# Editing a minibinder against a Seohaeicola NYN domain-containing protein

Target, an NYN domain-containing protein from Seohaeicola: MNAATGFARIRQDLAVAVLVDGENICADHAGQIGKAAEALGPVGVRRVYGNVARLAAWEAIAGFTPVHVAAAKNSADLRLTVDAMDLFLRAGYRHFLLASSDGDFTHLATYLRDNGAHVAGLGAERASLAFRAACHAFTTCDAAPLPVAPQTARSRTEKRVVAMLRAAGDSGLCLSQIGHRMLNEHGTSSSSLPERSWHGYLAARPHLFRCDPRGSTARVRL

Starting binder: MSEEEIERILARRLGVPRPLARFLVRLYRKMRAEIKKSLGDDPTDEEQVEYFIEMFFEFRRGR

Backbone model:
Amino acid sequence: MNAATGFARIRQDLAVAVLVDGENICADHAGQIGKAAEALGPVGVRRVYGNVARLAAWEAIAGFTPVHVAAAKNSADLRLTVDAMDLFLRAGYRHFLLASSDGDFTHLATYLRDNGAHVAGLGAERASLAFRAACHAFTTCDAAPLPVAPQTARSRTEKRVVAMLRAAGDSGLCLSQIGHRMLNEHGTSSSSLPERSWHGYLAARPHLFRCDPRGSTARVRL
Amino acid sequence: MSEEEIERILARRLGVPRPLARFLVRLYRKMRAEIKKSLGDDPTDEEQVEYFIEMFFEFRRGR
């Protein structure tokens, strides 16, 4: 670990952190983002931020780690900002690609640059001049349409719950069993769901799940 | 509560420079309706700001 820690610090000083605002950057731009990041150096992390519905298309993209946040508006911006600060201050990253069409990241970019990081941006032409000016380089892409998660498409979370219920058979599972297993096996808490509860999440998808009326003992079946 | 007052609180509580705190105030304002909904019962400005601060630290610790 000590030798690996030394190598990790050297590698992370050269490594690029790619942080994507998935609520306003379409997954169609993932290749462009990857190419821009690789031009800066070896890519250490690739994260895309947004709620489950907004990141559905990103789940099929190899190499990007979805970071799900609550459905609250702008939670993705806050989580991205916290992660950027942590990567800089604690993990030693010095190269960042910030992909967003929202000019709100001007001050984050300025903070990172003023403290010695190299910051590249990628976003739509509507990105503010201030954000572009805060970045050492800026790549323009078309503004992505706001994605609408297909009602029939299954997210990773949906697939995991379906598999769990299929294994349980006709007796189904209660909400606490679903919550416990999803957290322990997959790291998914109810607070990360758009509905912020397992009952709400499952009841919103009646084409997949049969849910008992609300209650801590409510059972769920396919 | 004024934006400058919120900015000072965030800078102090989160340990960030004032320009970054100013950016965080803009995020806070965009999230305020959801924060009020989560708190319920007509929360004070102070309660809303505290909720935002706790979200920040939860995200920091949740890794």

All structures and outcomes here are computed predictions, and none has been tested experimentally.

## Variant 1: p.Leu24Tyr + p.Phe56Met + p.Arg63His

Binder Leu24 grazes target Leu78 and Thr81, Phe56 rests on target Val82 and Met85, and Arg63 lies near the similarly charged target Arg79. The predicted effect is negative. No reliable pose emerges, so the responsible edit cannot be identified.

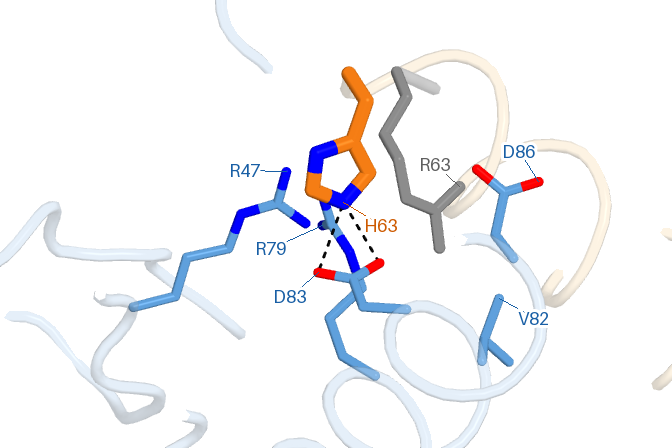
p.Arg63His near target Arg79, Asp83 and Asp86, with the old side chain gray, the new one orange and target residues blue. Only one of the repeated predictions is pictured each time, with dashes for its possible hydrogen bonds; a bond that most other predictions lack is treated as absent in the text.

## Variant 2: p.Leu24Phe + p.Leu27Phe + p.Lys30Gln

On the binder's second helix, Leu24 brushes target Leu78 and Thr81, Leu27 meets Asp77 and Leu78, and Lys30 touches Asn74 and salt-bridges Asp104. Predicted affinity is essentially unchanged, and the parent sequence stays.

Phe24 sits more firmly on the target, Phe27 also reaches Asn74, and Gln30 hydrogen-bonds to Asn74. Losing the salt bridge and binder Phe56's contact with Met85 may offset these gains.

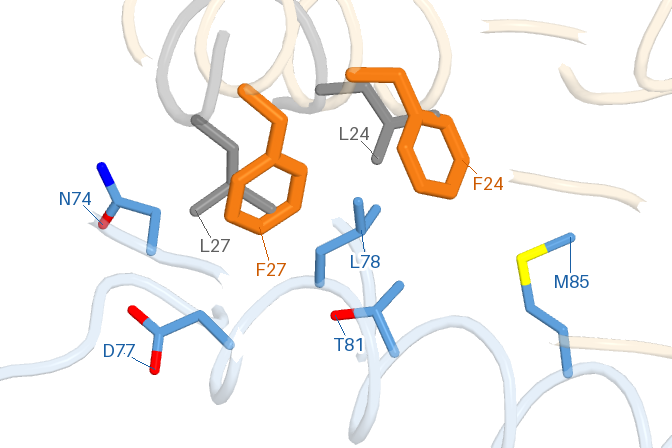
p.Leu27Phe and p.Leu24Phe beside target Asn74, Asp77, Leu78 and Thr81.

## Variant 3: p.Leu24Pro + p.Arg26Met

Binder Leu24 lightly touches target Leu78 and Thr81, while Arg26 pairs with target Asp104. By the model, this variant is less likely to bind, and its placement is uncertain. Proline may disrupt the second helix, and methionine cannot form the salt bridge; either could contribute.

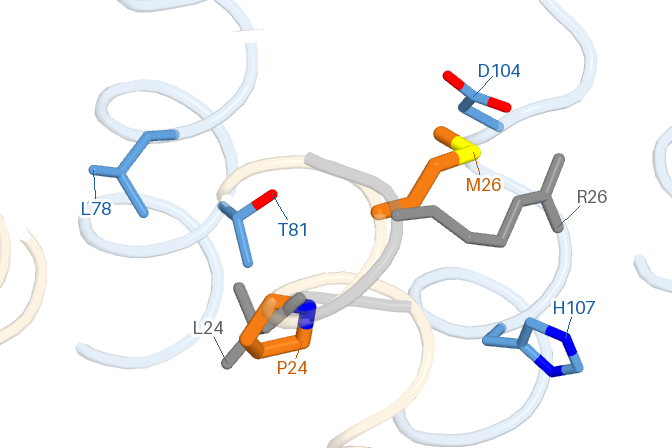
p.Arg26Met and p.Leu24Pro overlaid on the earlier pose, near target Leu78, Thr81, Asp104 and His107.

## Variant 4: p.Ser38Glu + p.Gly62Gln + p.Arg63Ala

Binder Ser38 and Gly62 have no consistent target partners, and the terminal Arg63 sits near target Arg79. These edits are expected to enhance affinity greatly, and the variant becomes the parent sequence.

Gln62 hydrogen-bonds to Arg79, Ala63 rests against target Asp86, and Glu38 has no regular contact. Replacing charge repulsion with a hydrogen bond plausibly helps, though no edit is isolated.

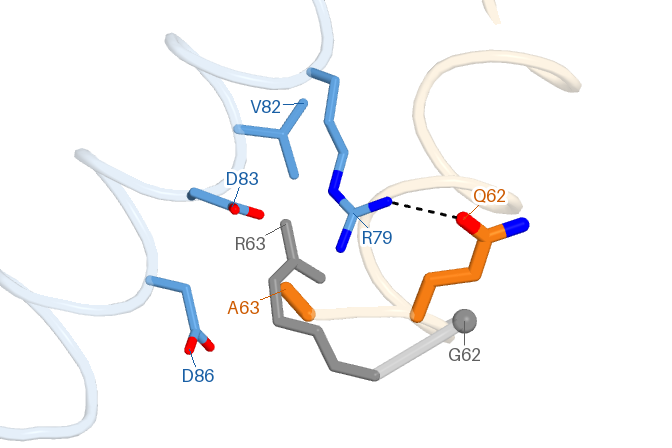
p.Arg63Ala and p.Gly62Gln beside target Arg79, Val82, Asp83 and Asp86.

## Variant 5: p.Val16Leu + p.Phe52His

Val16, in a binder loop, touches target Met85; Phe52, on the third helix, lies against target Leu78. The predicted effect is strongly negative.

Both replacements keep those partners, while binder Ala63 leaves Asp86. The contacts say little about so large a drop, although polar histidine may suit Leu78 poorly.

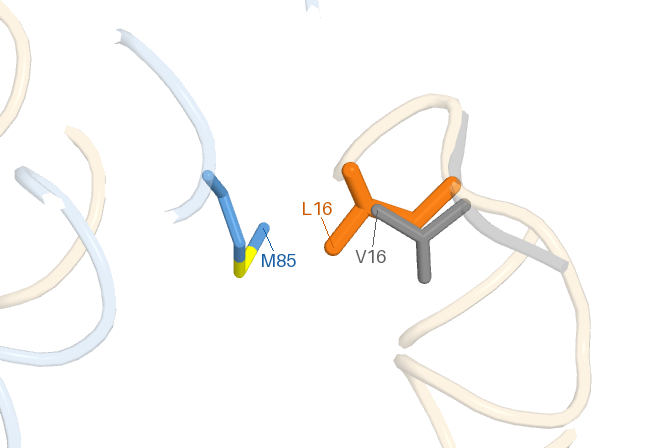
p.Val16Leu beside target Met85.

## Variant 6: p.Phe23Leu

Binder Phe23, on the second helix, lies across target Thr81, Asp104 and His107. The model makes this variant much more likely to bind, and it becomes the parent sequence.

Leu23 nestles against His107 and Leu108, and the pose shifts. Binder Pro19 takes over target Tyr111 from Pro17, Leu24 gains Met85, and Leu27 gains Thr81, while Lys30 stops leaning on Asn74. The smaller side chain probably lets the helix settle better onto this largely nonpolar surface.

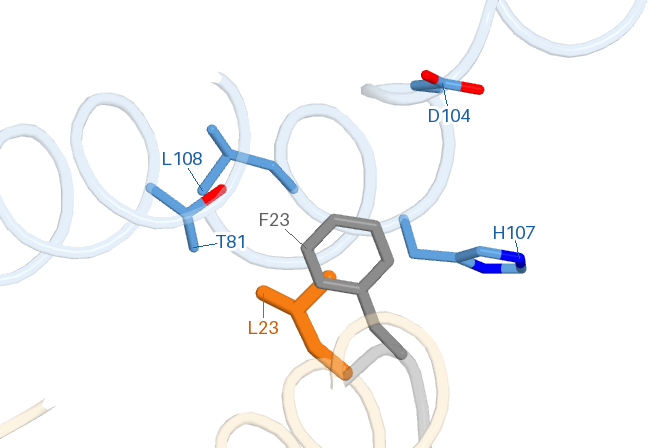
p.Phe23Leu among target Thr81, Asp104, His107 and Leu108.

## Variant 7: p.Val16Glu + p.Leu20Met + p.Phe59Ser

Binder Val16 touches target Met85, Leu20 spans Met85, Leu89 and Tyr111, and Phe59 covers Leu78, Arg79 and Val82. A sharp reduction in affinity is expected.

Glu16 salt-bridges target Arg90, Met20 retains only Met85, and Ser59 makes a backbone hydrogen bond with Arg79. Binder Arg60 gains a salt bridge to Asp86, while Lys30 loses its backbone hydrogen bond with Asn74. The new polar links apparently cannot replace the lost hydrophobic packing.

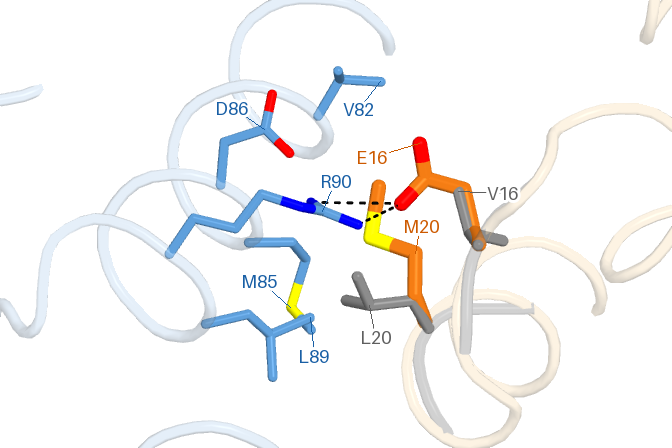
p.Leu20Met and p.Val16Glu near target Met85, Leu89 and Arg90, with the old binder overlaid on the new pose.

## Variant 8: p.Lys37Glu + p.Phe56Val

Binder Lys37 has no lasting target contact, and Phe56 sits on target Val82 and Met85. The predicted effect is positive, and both edits enter the parent sequence.

Val56 contacts Leu78 and Val82, and Glu37 skims target Arg196 and Ser197. Binder Pro17 gains Leu89, and Arg60 meets Val82 and pairs with Asp86; Phe59 leaves Val82, and Gln62 loses a backbone hydrogen bond with Arg79. A compact side chain may seat the third helix better, and glutamate may suit the nearby arginine, but their contributions cannot be separated.

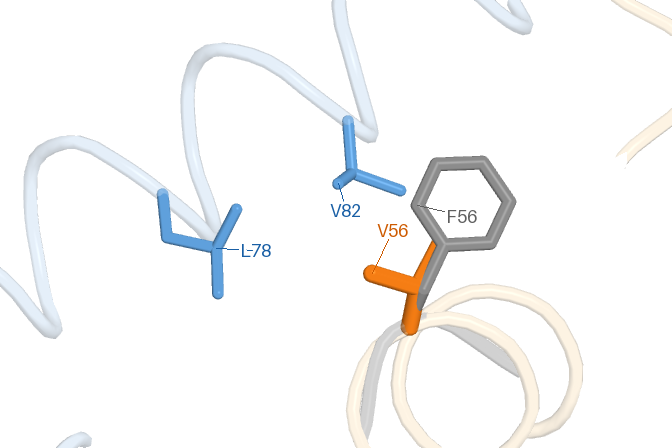
p.Phe56Val beside target Leu78 and Val82, with the old binder overlaid on the new pose.

## Variant 9: p.Lys30Arg

Binder Lys30 has a backbone hydrogen bond with target Asn74 and a salt bridge with Asp104. The predicted effect is neutral, so lysine stays.

Arg30 keeps the hydrogen bond, leans on Asn74 and pairs with Asp77 instead, which binder Leu27 now also touches. Exchanging one aspartate partner for another seems an even trade.

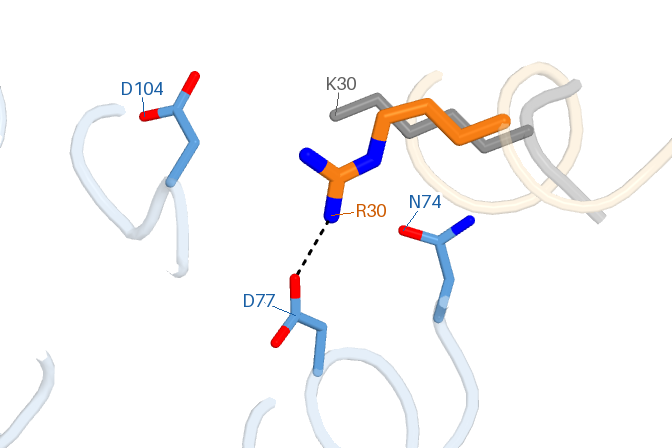
p.Lys30Arg among target Asn74, Asp77 and Asp104.

## Variant 10: p.Gln62Glu

Near the binder's C-terminus, Gln62 hydrogen-bonds to target Arg79. The variant is about as likely to bind, by the model, and is not retained.

Glu62 forms a salt bridge with Arg79. Water may screen this pair, leaving little advantage over the hydrogen bond.

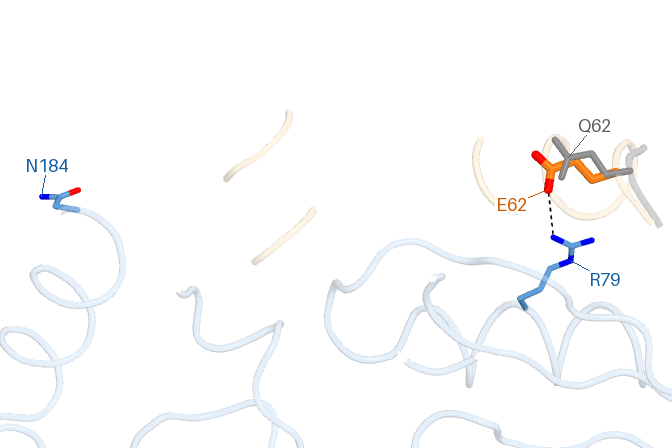
p.Gln62Glu near target Arg79 and Asn184.

## Variant 11: p.Pro17Ile + p.Glu47Ser

The binder's loop residue Pro17 rests on target Leu89, whereas Glu47 has no regular target partner. These edits are expected to reduce affinity.

Ile17 only grazes Tyr111, and Ser47 remains unengaged. Binder Val16 leaves Met85, although Glu34 gains a hydrogen bond to target Lys73's backbone. Proline may hold the loop in shape, but an indirect effect of Ser47 is also possible.

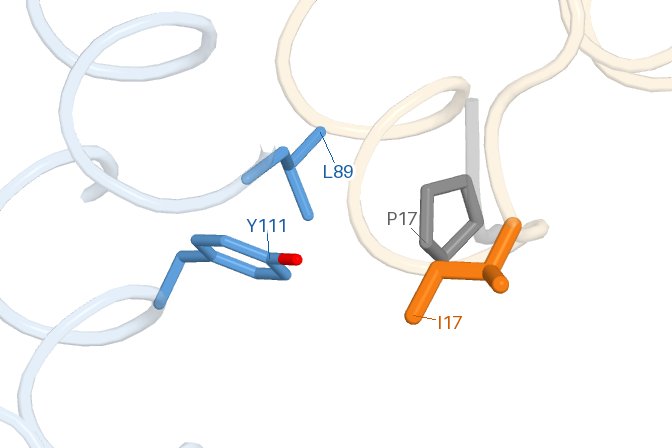
p.Pro17Ile near target Leu89 and Tyr111.

## Variant 12: p.Lys30Arg + p.Asp41Tyr

Binder Lys30 engages target Asn74 and Asp104, and the loop residue Asp41 touches target Arg214. No appreciable change in affinity is expected, and the parent sequence stands.

Arg30 makes more contact with Asn74 and again switches to Asp77. Tyr41 finds no consistent partner, suggesting that the Arg214 contact matters little.

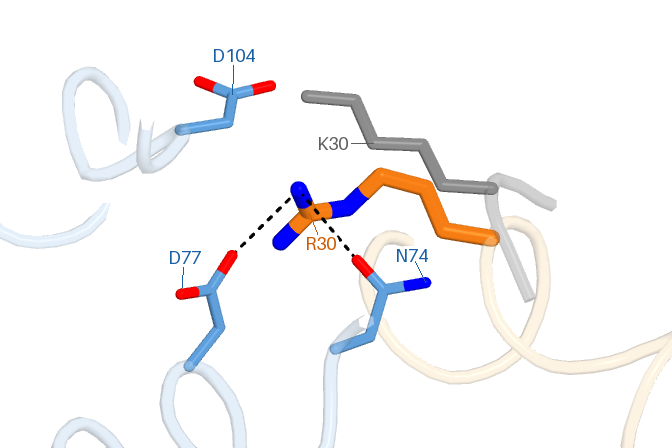
p.Lys30Arg beside target Asn74, Asp77 and Asp104.

## Variant 13: p.Glu47Arg + p.Ala63Lys

Binder Glu47 makes no sustained target contact, and Ala63 now brushes target Arg79 and Asp83. The model finds binding about equally likely, so neither edit is kept.

Arg47 stays unengaged, Lys63 salt-bridges Asp86, and binder Leu24 loses Met85. The gain and loss may cancel, but a positive charge at the terminus is evidently tolerated.

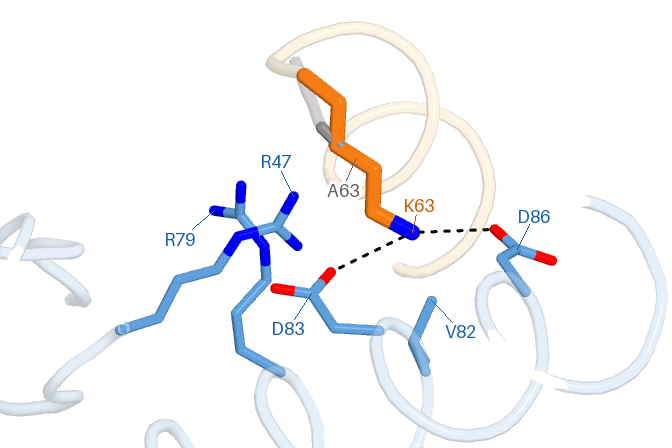
p.Ala63Lys near target Arg79, Asp83 and Asp86.

## Variant 14: p.Arg26Lys + p.Phe52Asn + p.Val56Glu

Binder Arg26 leans on target His107 and hydrogen-bonds to it, Phe52 touches Leu78, and Val56 touches Leu78 and Val82. Here the predicted effect is strongly negative, with no dependable pose.

Placing polar and charged groups against a hydrophobic patch is a likely cause, though shortening residue 26 may contribute.

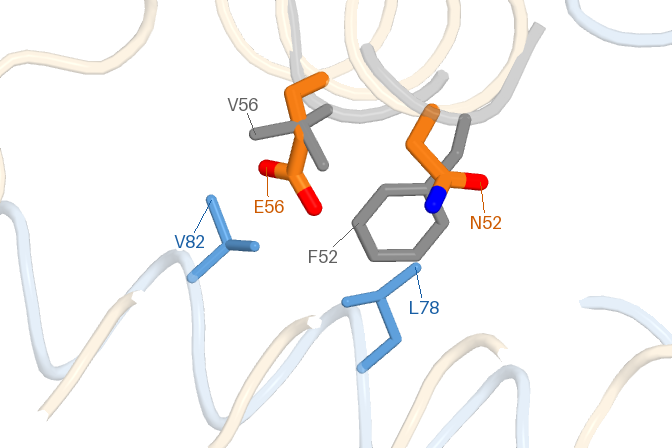
p.Val56Glu and p.Phe52Asn overlaid on the earlier pose, beside target Leu78 and Val82.

## Variant 15: p.Pro19Ala + p.Lys30Arg

Binder Pro19 sits on target Tyr111, and Lys30 engages Asn74 and Asp104. Expected affinity stays about level, and the parent sequence is kept.

Ala19 preserves the Tyr111 contact, so a small nonpolar residue seems sufficient. Arg30 hydrogen-bonds to Asn74 and bridges both Asp77 and Asp104; the contacts do not explain why this brings no benefit.

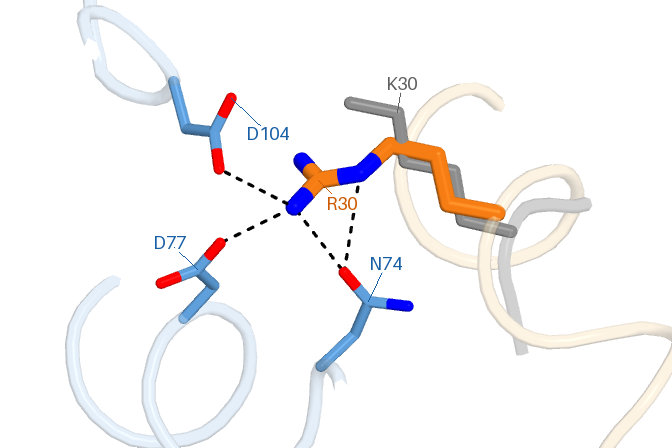
p.Lys30Arg with target Asn74, Asp77 and Asp104.

## The final design and what the target wants

Variant 8 is the best overall, carrying p.Phe23Leu + p.Lys37Glu + p.Ser38Glu + p.Phe56Val + p.Gly62Gln + p.Arg63Ala. Its modelled interface is confident, and it is predicted to be much more likely to bind than the starting design.

Final binder: MSEEEIERILARRLGVPRPLARLLVRLYRKMRAEIKEELGDDPTDEEQVEYFIEMVFEFRRQA

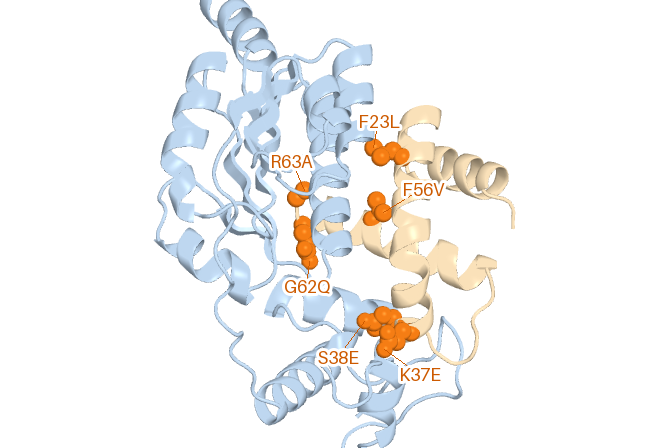
The whole final complex, with the target pale blue, the binder pale orange and side chains that differ from the start as orange spheres.

The predictions favor hydrophobic coverage of target Leu78, Thr81, Val82, Met85, Leu89 and Tyr111. Binder Val16, Pro17 and Leu20 cover the Met85 and Leu89 end, while Leu27, Met31, Phe52, Met55, Val56 and Phe59 surround Leu78. Bigger is not always better: leucine at 23, against His107 and Leu108, is the one individually established predicted gain, and valine at 56 belongs to another improvement.

Around this core, the model favors polar partners: binder Arg26 for target His107, Lys30 or arginine for Asn74 and the nearby aspartates, Arg60 for Asp86, and glutamine or glutamate at 62 for Arg79. In the final pose, binder Glu38 also hydrogen-bonds to target Ser190. Extra peripheral salt bridges bring no clear predicted gain.

The predictions argue against polar replacements at binder positions 16, 52, 56 and 59, proline at 24, and replacing Pro17 or Arg26, although each of these appears only in combination with other edits.